The target is a phasin domain-containing protein from Alphaproteobacteria.

Target sequence: MSDKFAAATKSIEDAVSTAKQNLEGLVKAQQEQVEKASAQILKSYDELSVLTKGNVDAVVKSGTIVAKGAEEAGKQVAAFTQSSLEKSVSTGKALLAVKTIQELIELQSAFAKASFDALVSESSKLQELSVKIANEALAPISERVTLTVDTLSKKPLAA

Starting minibinder sequence: SNSKKETEKLLKKLEEEEAEFFELFEELFEKSGGNGIKGFLVLFKFFEVKEFFEFTIEIIKKLA

Backbone model:
Amino acid sequence: MSDKFAAATKSIEDAVSTAKQNLEGLVKAQQEQVEKASAQILKSYDELSVLTKGNVDAVVKSGTIVAKGAEEAGKQVAAFTQSSLEKSVSTGKALLAVKTIQELIELQSAFAKASFDALVSESSKLQELSVKIANEALAPISERVTLTVDTLSKKPLAA
Amino acid sequence: SNSKKETEKLLKKLEEEEAEFFELFEELFEKSGGNGIKGFLVLFKFFEVKEFFEFTIEIIKKLA
């Protein structure tokens, strides 16, 4: 996840640096040709500036999605913990109320099985939530990578 | 005597169940792959179930 973020940021930085170098070279050209080339270069620079802002906005959006997802995960864990404690108290009361050793063993076995099953279910829910958050957080990044590549392919460097 | 012998048989069965559940929790912990949240939940439930097994065993021993 963070590797794709770093790669996207570096790609944009490299594109901006290259555009600045091309501008510097053209300023040393003939004045009449510089005037026409300057307009085209300034338009390219403006487009790169918009691309940079768009990529920063996508990173902020992705970070917001991750933060909201972490909050959701925390609430889910808190709810599971509370439900587990309520079940434990209920089971403890039931254990003290049974009248035979056989009933004690049966209740303990049922509690252990129910507890294990609840844990498996909760682990599956957390996995599903993690996948959902990852997909949602990557969507803005993926869109910006595609747009940036398409834009830079449309305006090849001095070639 | 008969009741005591039956209690010992049931206690041994309970101890065997405890061992089986601990193996299941251990497997699930390994499958969590070091996921902090998943690992925490497995350990939380493991200790919860472990305490109830120990509590039940203590009760049975007092009745015997």

Every structure and mutational effect described here is a computed prediction rather than a measurement.

## Candidate 1: I60W

This mutation replaces Ile60, in the binder's second helix, with tryptophan. The starting design has no reliable placement on the target, so Ile60 has no known partners. Predicted binding is reduced. The variant cannot be placed reliably either, leaving no contacts to explain the result, and Ile60 stays.

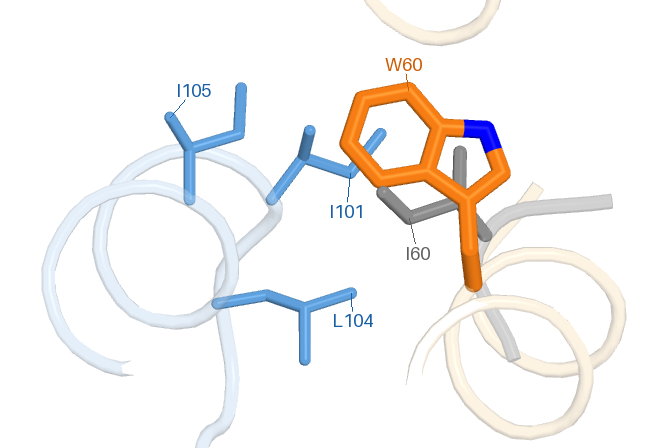
I60W near target Ile101, Leu104 and Ile105, with the old side chain in gray, the new one in orange and target residues in blue. Each close-up shows one of several predicted models, with close polar atoms joined by dashes; only those that persist from model to model count as bonds in the text.

## Candidate 2: I37F

Binder Ile37, also in the second helix and without assignable contacts, becomes phenylalanine. The mutation is predicted to improve binding. The binder now adopts a well-defined position, with Phe37 against target Ala73, Gly74 and Val77. Alanine and glycine leave room on a helix surface, which a larger hydrophobic side chain plausibly fills. I37F is carried forward.

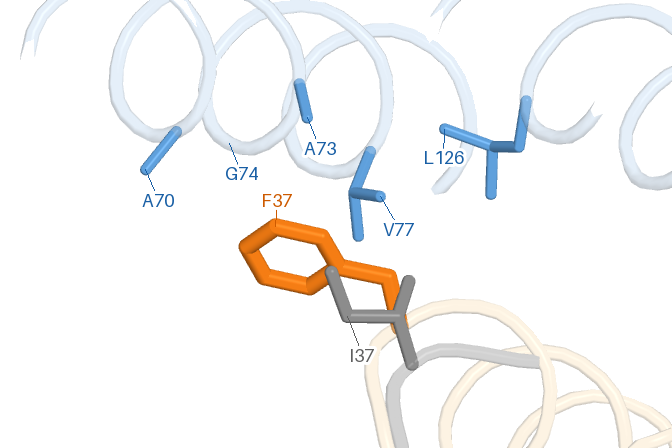
I37F with target Ala70, Ala73, Gly74, Val77 and Leu126.

## Candidate 3: F25L

In the binder's first helix, Phe25 rests on target Phe116 and Leu119. With leucine in its place, the candidate underperforms the best design so far in silico. Its placement on the target becomes uncertain. Leucine is still hydrophobic, so this patch may need the greater size or aromatic face of Phe25, which is retained.

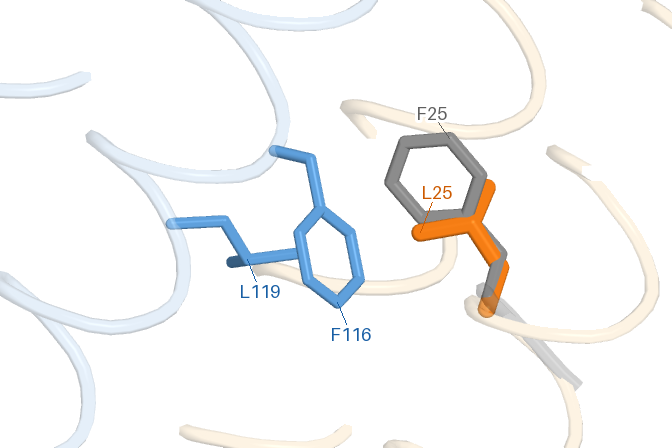
F25L with target Phe116 and Leu119, the variant superimposed on the earlier design's pose.

## Candidate 4: K45T and F53N

Both mutations fall in the second helix. Binder Lys45 lies against target Phe80, Ser115 and Leu119 and hydrogen-bonds to Ser84, while binder Phe53 covers target Gln108 and Ala112. Together, the mutations are predicted to impair binding.

Thr45 keeps target Ser115 and Leu119 but loses Phe80 and the hydrogen bond, and Asn53 only grazes target Gln108. Both shorter side chains cover less of the target, so either could be responsible. Neither is kept.

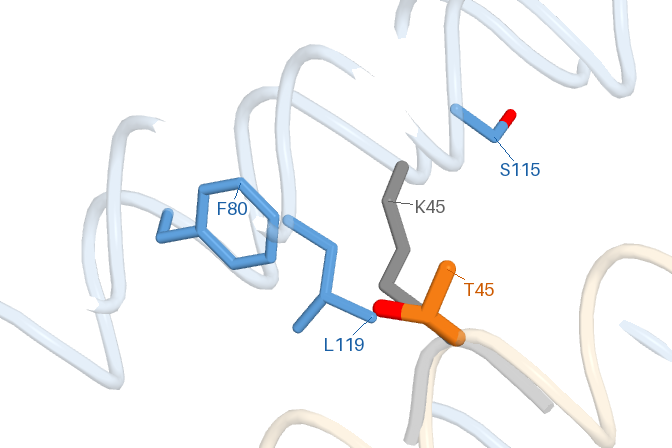
K45T with target Phe80, Ser115 and Leu119, the old binder superimposed on the new pose.

## Candidate 5: F52E and I60K

Two hydrophobic binder residues become charged. Phe52 sits among target Ser88, Thr91, Gly92, Leu95 and Phe111, and Ile60 touches target Ile101 and Ile105. Predicted binding is sharply reduced, and no dependable pose remains. Burying a charge against largely nonpolar surfaces costs it its surrounding water, a likely problem at both sites, though their effects cannot be separated. The pair is dropped.

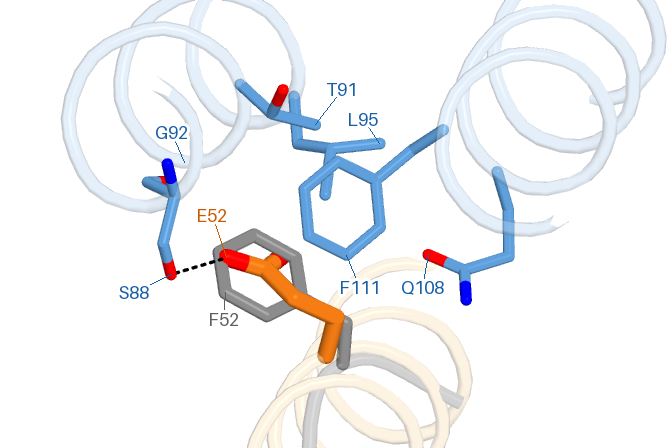
F52E with target Ser88, Thr91, Gly92, Leu95, Gln108 and Phe111.

## Candidate 6: E17A and F25G

In the first helix, binder Glu17 touches and hydrogen-bonds to target Ser109, and binder Phe25 covers target Phe116 and Leu119. Changing them to alanine and glycine is predicted to impair binding severely. The binder again lacks a clear placement.

Alanine cannot make the side-chain hydrogen bond, while glycine offers no side chain for packing and tends to destabilize helices. The result agrees with F25L, but does not establish how much Glu17 matters alone. Both original residues stay.

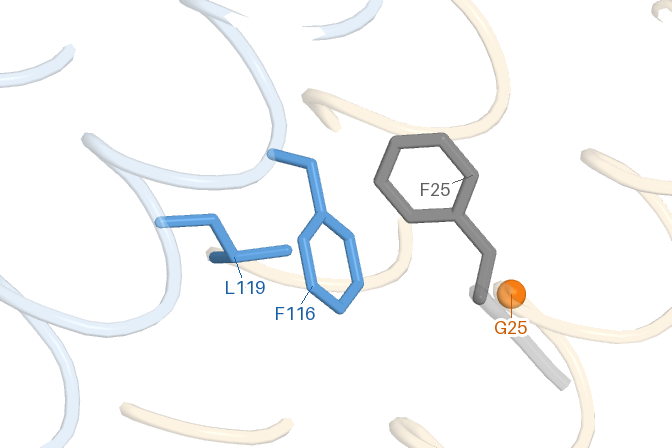
F25G with target Phe116 and Leu119, the variant overlaid on the earlier design's pose.

## Candidate 7: F52M

Here binder Phe52 alone changes, to methionine, at the site lined by target Ser88, Thr91, Gly92, Leu95 and Phe111. In silico, the candidate outperforms the best design so far by a wide margin.

Met52 keeps all those partners and adds target Gln108. Elsewhere, binder Phe37, Phe40 and Glu48 gain contacts with target Leu23, Ala19 and Ser84, respectively. A long, flexible side chain probably fits this pocket better than a rigid ring, letting the rest of the helix settle closer. F52M joins I37F.

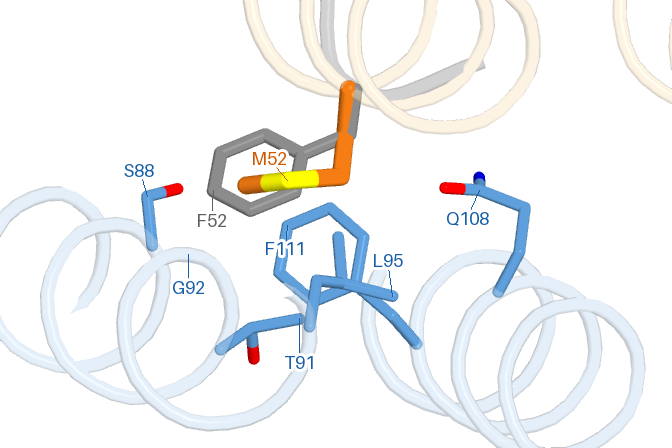
F52M with target Ser88, Thr91, Gly92, Leu95, Gln108 and Phe111, the old binder overlaid on the new pose.

## Candidate 8: V49R

Binder Val49, a small residue in the second helix, sits against target Ala112. With arginine there, predicted binding is reduced.

Arg49 makes only marginal contact with that alanine. Binder Lys45 and Glu48 gain hydrogen bonds to target Ser115, but in the first helix, Thr7 and Leu10 lose target Ile101 and Leu14 loses target Gln108. The long, charged side chain may fit poorly enough to shift the binder, so Val49 stays.

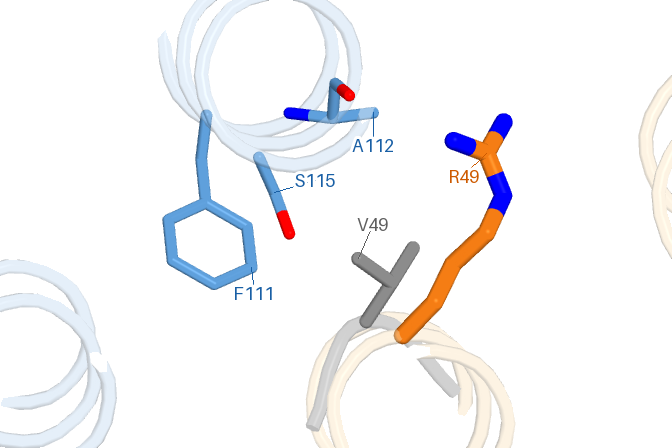
V49R with target Phe111, Ala112 and Ser115.

## Candidate 9: M52L

Leucine replaces binder Met52, which contacts target Ser88, Thr91, Gly92, Leu95, Gln108 and Phe111. Although chemically conservative, the mutation is predicted to impair binding greatly.

Leu52 reaches only target Ser88, Thr91 and Phe111, and binder Leu14 also loses target Gln108. Leucine is shorter and branched, and apparently cannot extend across the pocket as methionine does. Met52 is retained.

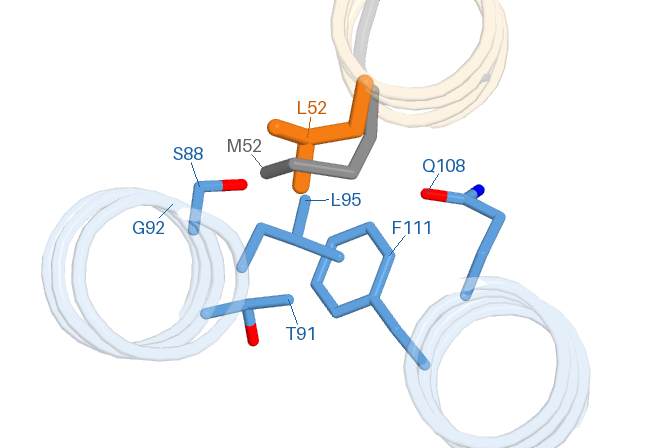
M52L with target Ser88, Thr91, Gly92, Leu95, Gln108 and Phe111.

## Candidate 10: K45Y

This mutation puts tyrosine in place of binder Lys45, which touches target Phe80, Ser115 and Leu119 and hydrogen-bonds to Ser84. The candidate underperforms badly in silico.

Tyr45 touches target Ser84, Ser115, Ala118, Leu119 and Glu122, and hydrogen-bonds to Glu122. However, it gives up Phe80 and the bond to Ser84, as Thr45 did. Binder Lys38, Phe44 and Leu63 also lose contacts. The bulky ring may disturb the surrounding fit by more than its new interactions repay, and it is not kept.

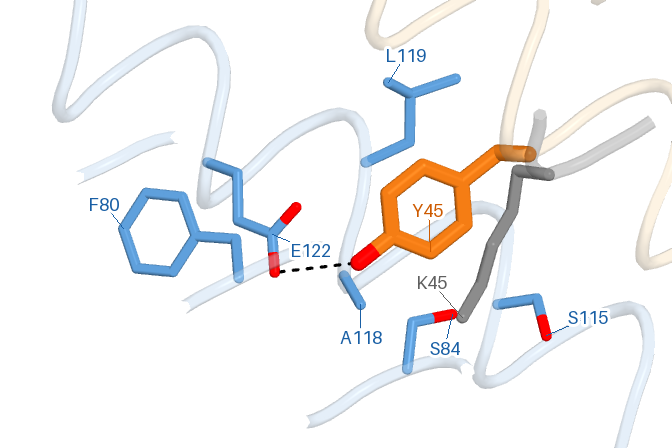
K45Y with target Phe80, Ser84, Ser115, Ala118, Leu119 and Glu122.

## Candidate 11: K45E and E48L

Binder Lys45, with the same partners as before, becomes glutamate. One turn along the helix, binder Glu48, which touches target Ser84 and Ser88 and hydrogen-bonds to Ser88, becomes leucine. Predicted binding is improved.

Despite the reversed charge, Glu45 preserves the packing on target Phe80, Ser115 and Leu119 and the hydrogen bond to Ser84. This suggests that a slender chain with a polar tip matters more than the sign of its charge. Leu48 touches only target Ser84. Elsewhere, binder Leu28 gains target Phe116, while binder Phe44 and Leu63 lose contacts.

These contacts do not clearly explain the gain, and neither mutation can be credited alone. Both are carried forward.

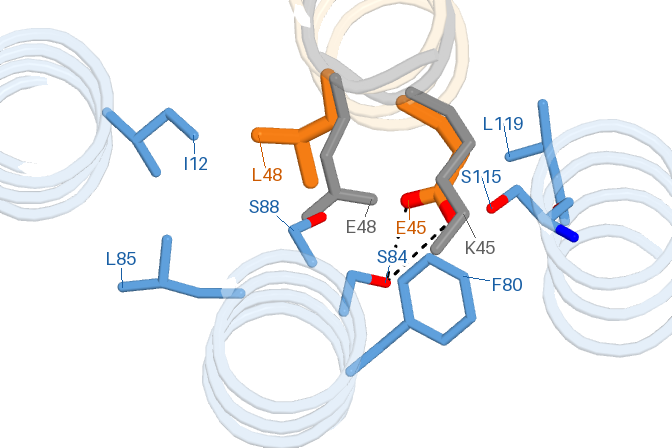
K45E and E48L with target Ile12, Phe80, Ser84, Leu85, Ser88, Ser115 and Leu119.

## Candidate 12: L28F

Binder Leu28, in the first helix, lies on target Phe116 and Leu119. Enlarging it to phenylalanine leaves predicted binding essentially unchanged. Phe28 keeps both partners and adds target Val120 and Ser123, but binder Phe21 loses target Phe116. The gain and loss may cancel, and Leu28 stays.

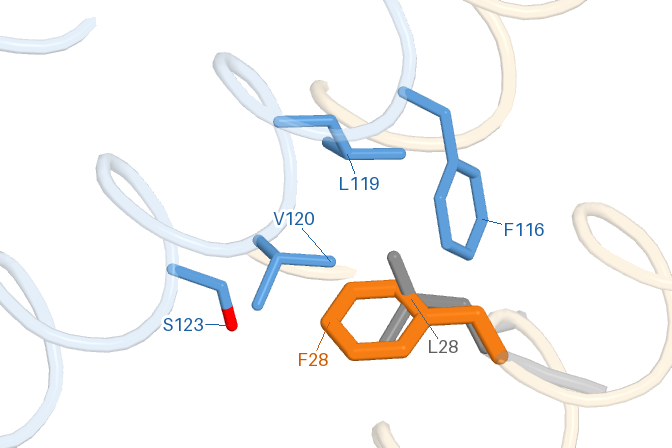
L28F with target Phe116, Leu119, Val120 and Ser123.

## Candidate 13: I60S

In the best design so far, binder Ile60 nestles against target Ile101 and Leu104. Serine at this position is predicted to impair binding.

Ser60 scarcely reaches either residue. Binder Leu63 picks up target Lys99, Thr100 and Ile101, while binder Lys62 moves away from target Lys4. With tryptophan also unfavorable in the starting design, this patch seems to prefer a medium-sized hydrophobic side chain. Ile60 remains.

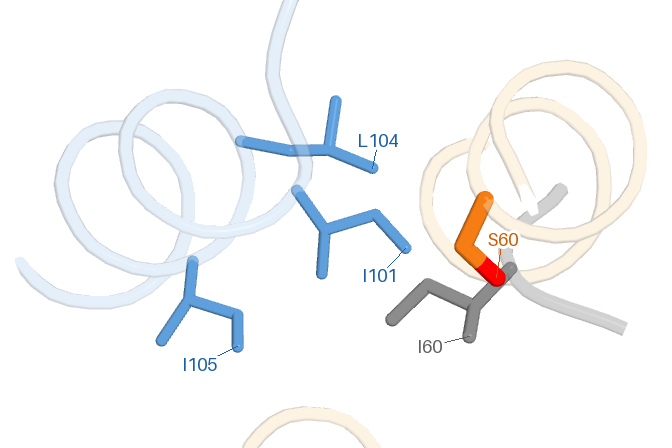
I60S with target Ile101, Leu104 and Ile105.

## Candidate 14: L24K

Lysine replaces binder Leu24, whose only partner is target Phe116. The candidate performs about the same in silico. Lys24 still touches that ring, and binder Phe40 gains target Leu23. Lysine's hydrocarbon stem can probably supply the contact while its charged tip stays in water. With no clear advantage, the mutation is not adopted.

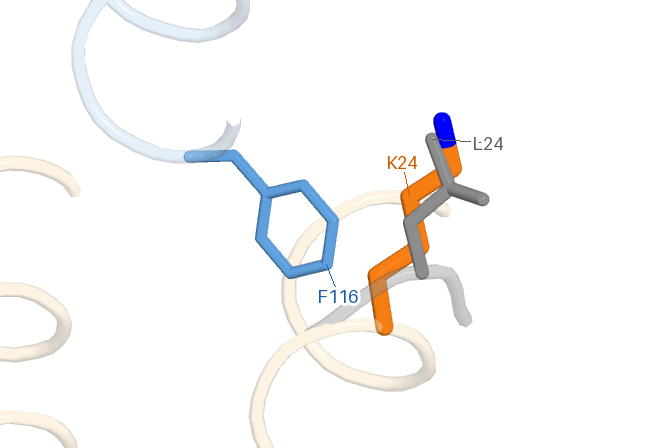
L24K with target Phe116.

## Candidate 15: M52I

Binder Met52, spanning target Ser88, Thr91, Gly92, Leu95, Gln108 and Phe111, now becomes isoleucine. Predicted binding is reduced.

Like leucine, Ile52 misses target Gly92, Leu95 and Gln108. Binder Leu14 loses target Gln108 too, binder Thr56 loses its hydrogen bond to that residue, and binder Phe53 loses target Ala112. Insufficient reach is again the likely cause, and Met52 stays.

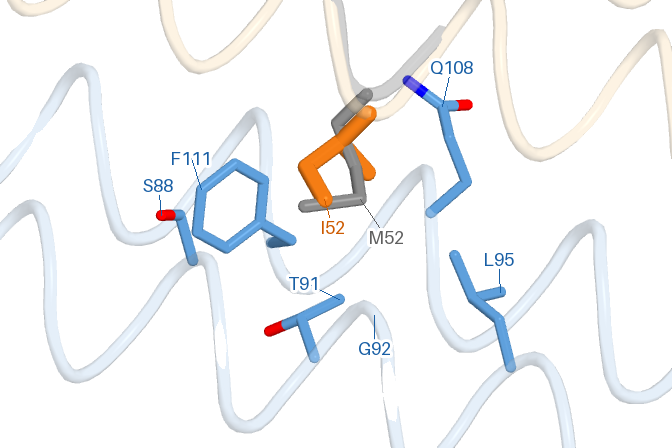
M52I with target Ser88, Thr91, Gly92, Leu95, Gln108 and Phe111.

## Candidate 16: F37M

Binder Phe37 by now touches target Leu23, Leu26 and Val27 as well as Ala73, Gly74 and Val77. When it becomes methionine, predicted binding is practically unchanged.

Met37 loses target Leu26 and Val27 but keeps the others, and binder Glu58 loses its salt bridge to target Lys4. A long hydrophobic side chain appears sufficient here, even without a ring. Phe37 is retained.

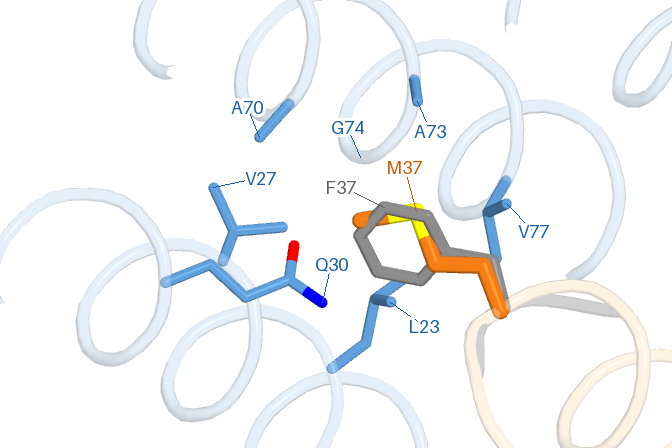
F37M with target Leu23, Val27, Gln30, Ala70, Ala73, Gly74 and Val77.

## The resulting design

The best design overall is candidate 11, which carries I37F, K45E, E48L and F52M. It has a confidently modelled interface and far outperforms the starting design in silico.

Final sequence: SNSKKETEKLLKKLEEEEAEFFELFEELFEKSGGNGFKGFLVLFEFFLVKEMFEFTIEIIKKLA

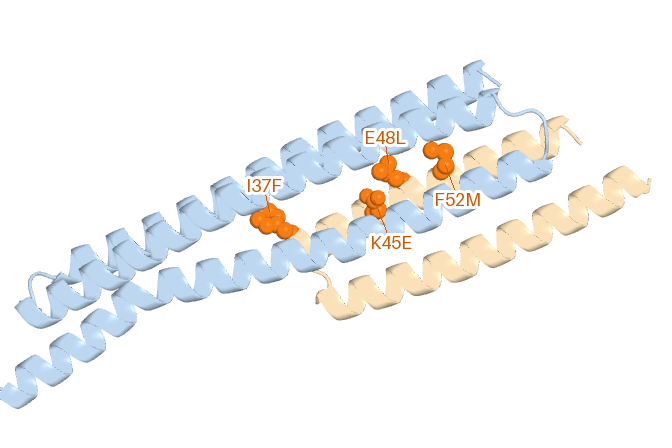
The whole final complex, with the target in pale blue, the binder in pale orange and side chains that differ from the start as orange spheres.

## What this target wants from a binder

The predictions favor a largely hydrophobic two-helix surface, with the second helix carrying most of the interface. Binder position 52 does best with methionine, which reaches target Gly92, Leu95 and Gln108 as well as Phe111. Position 37 suits phenylalanine or methionine over target Ala73, Gly74 and Val77. Position 49 favors compact valine against target Ala112, and position 60 favors isoleucine against target Ile101 and Leu104.

Binder position 45 suits a slender, polar-tipped side chain that lies along target Phe80 and hydrogen-bonds to Ser84. Glutamate there, paired with Leu48, is the best combination tried. On the first helix, the predictions favor phenylalanine at position 25 against target Phe116 and Leu119, while positions 24 and 28 are more tolerant.

The predictions argue against leucine or isoleucine at binder position 52, tyrosine at 45, arginine at 49, a smaller residue at 25, and serine or tryptophan at 60. Charging positions 52 and 60 together is also strongly disfavored. Extra contacts at one residue are no guarantee of better predicted binding, particularly when other binder residues lose theirs.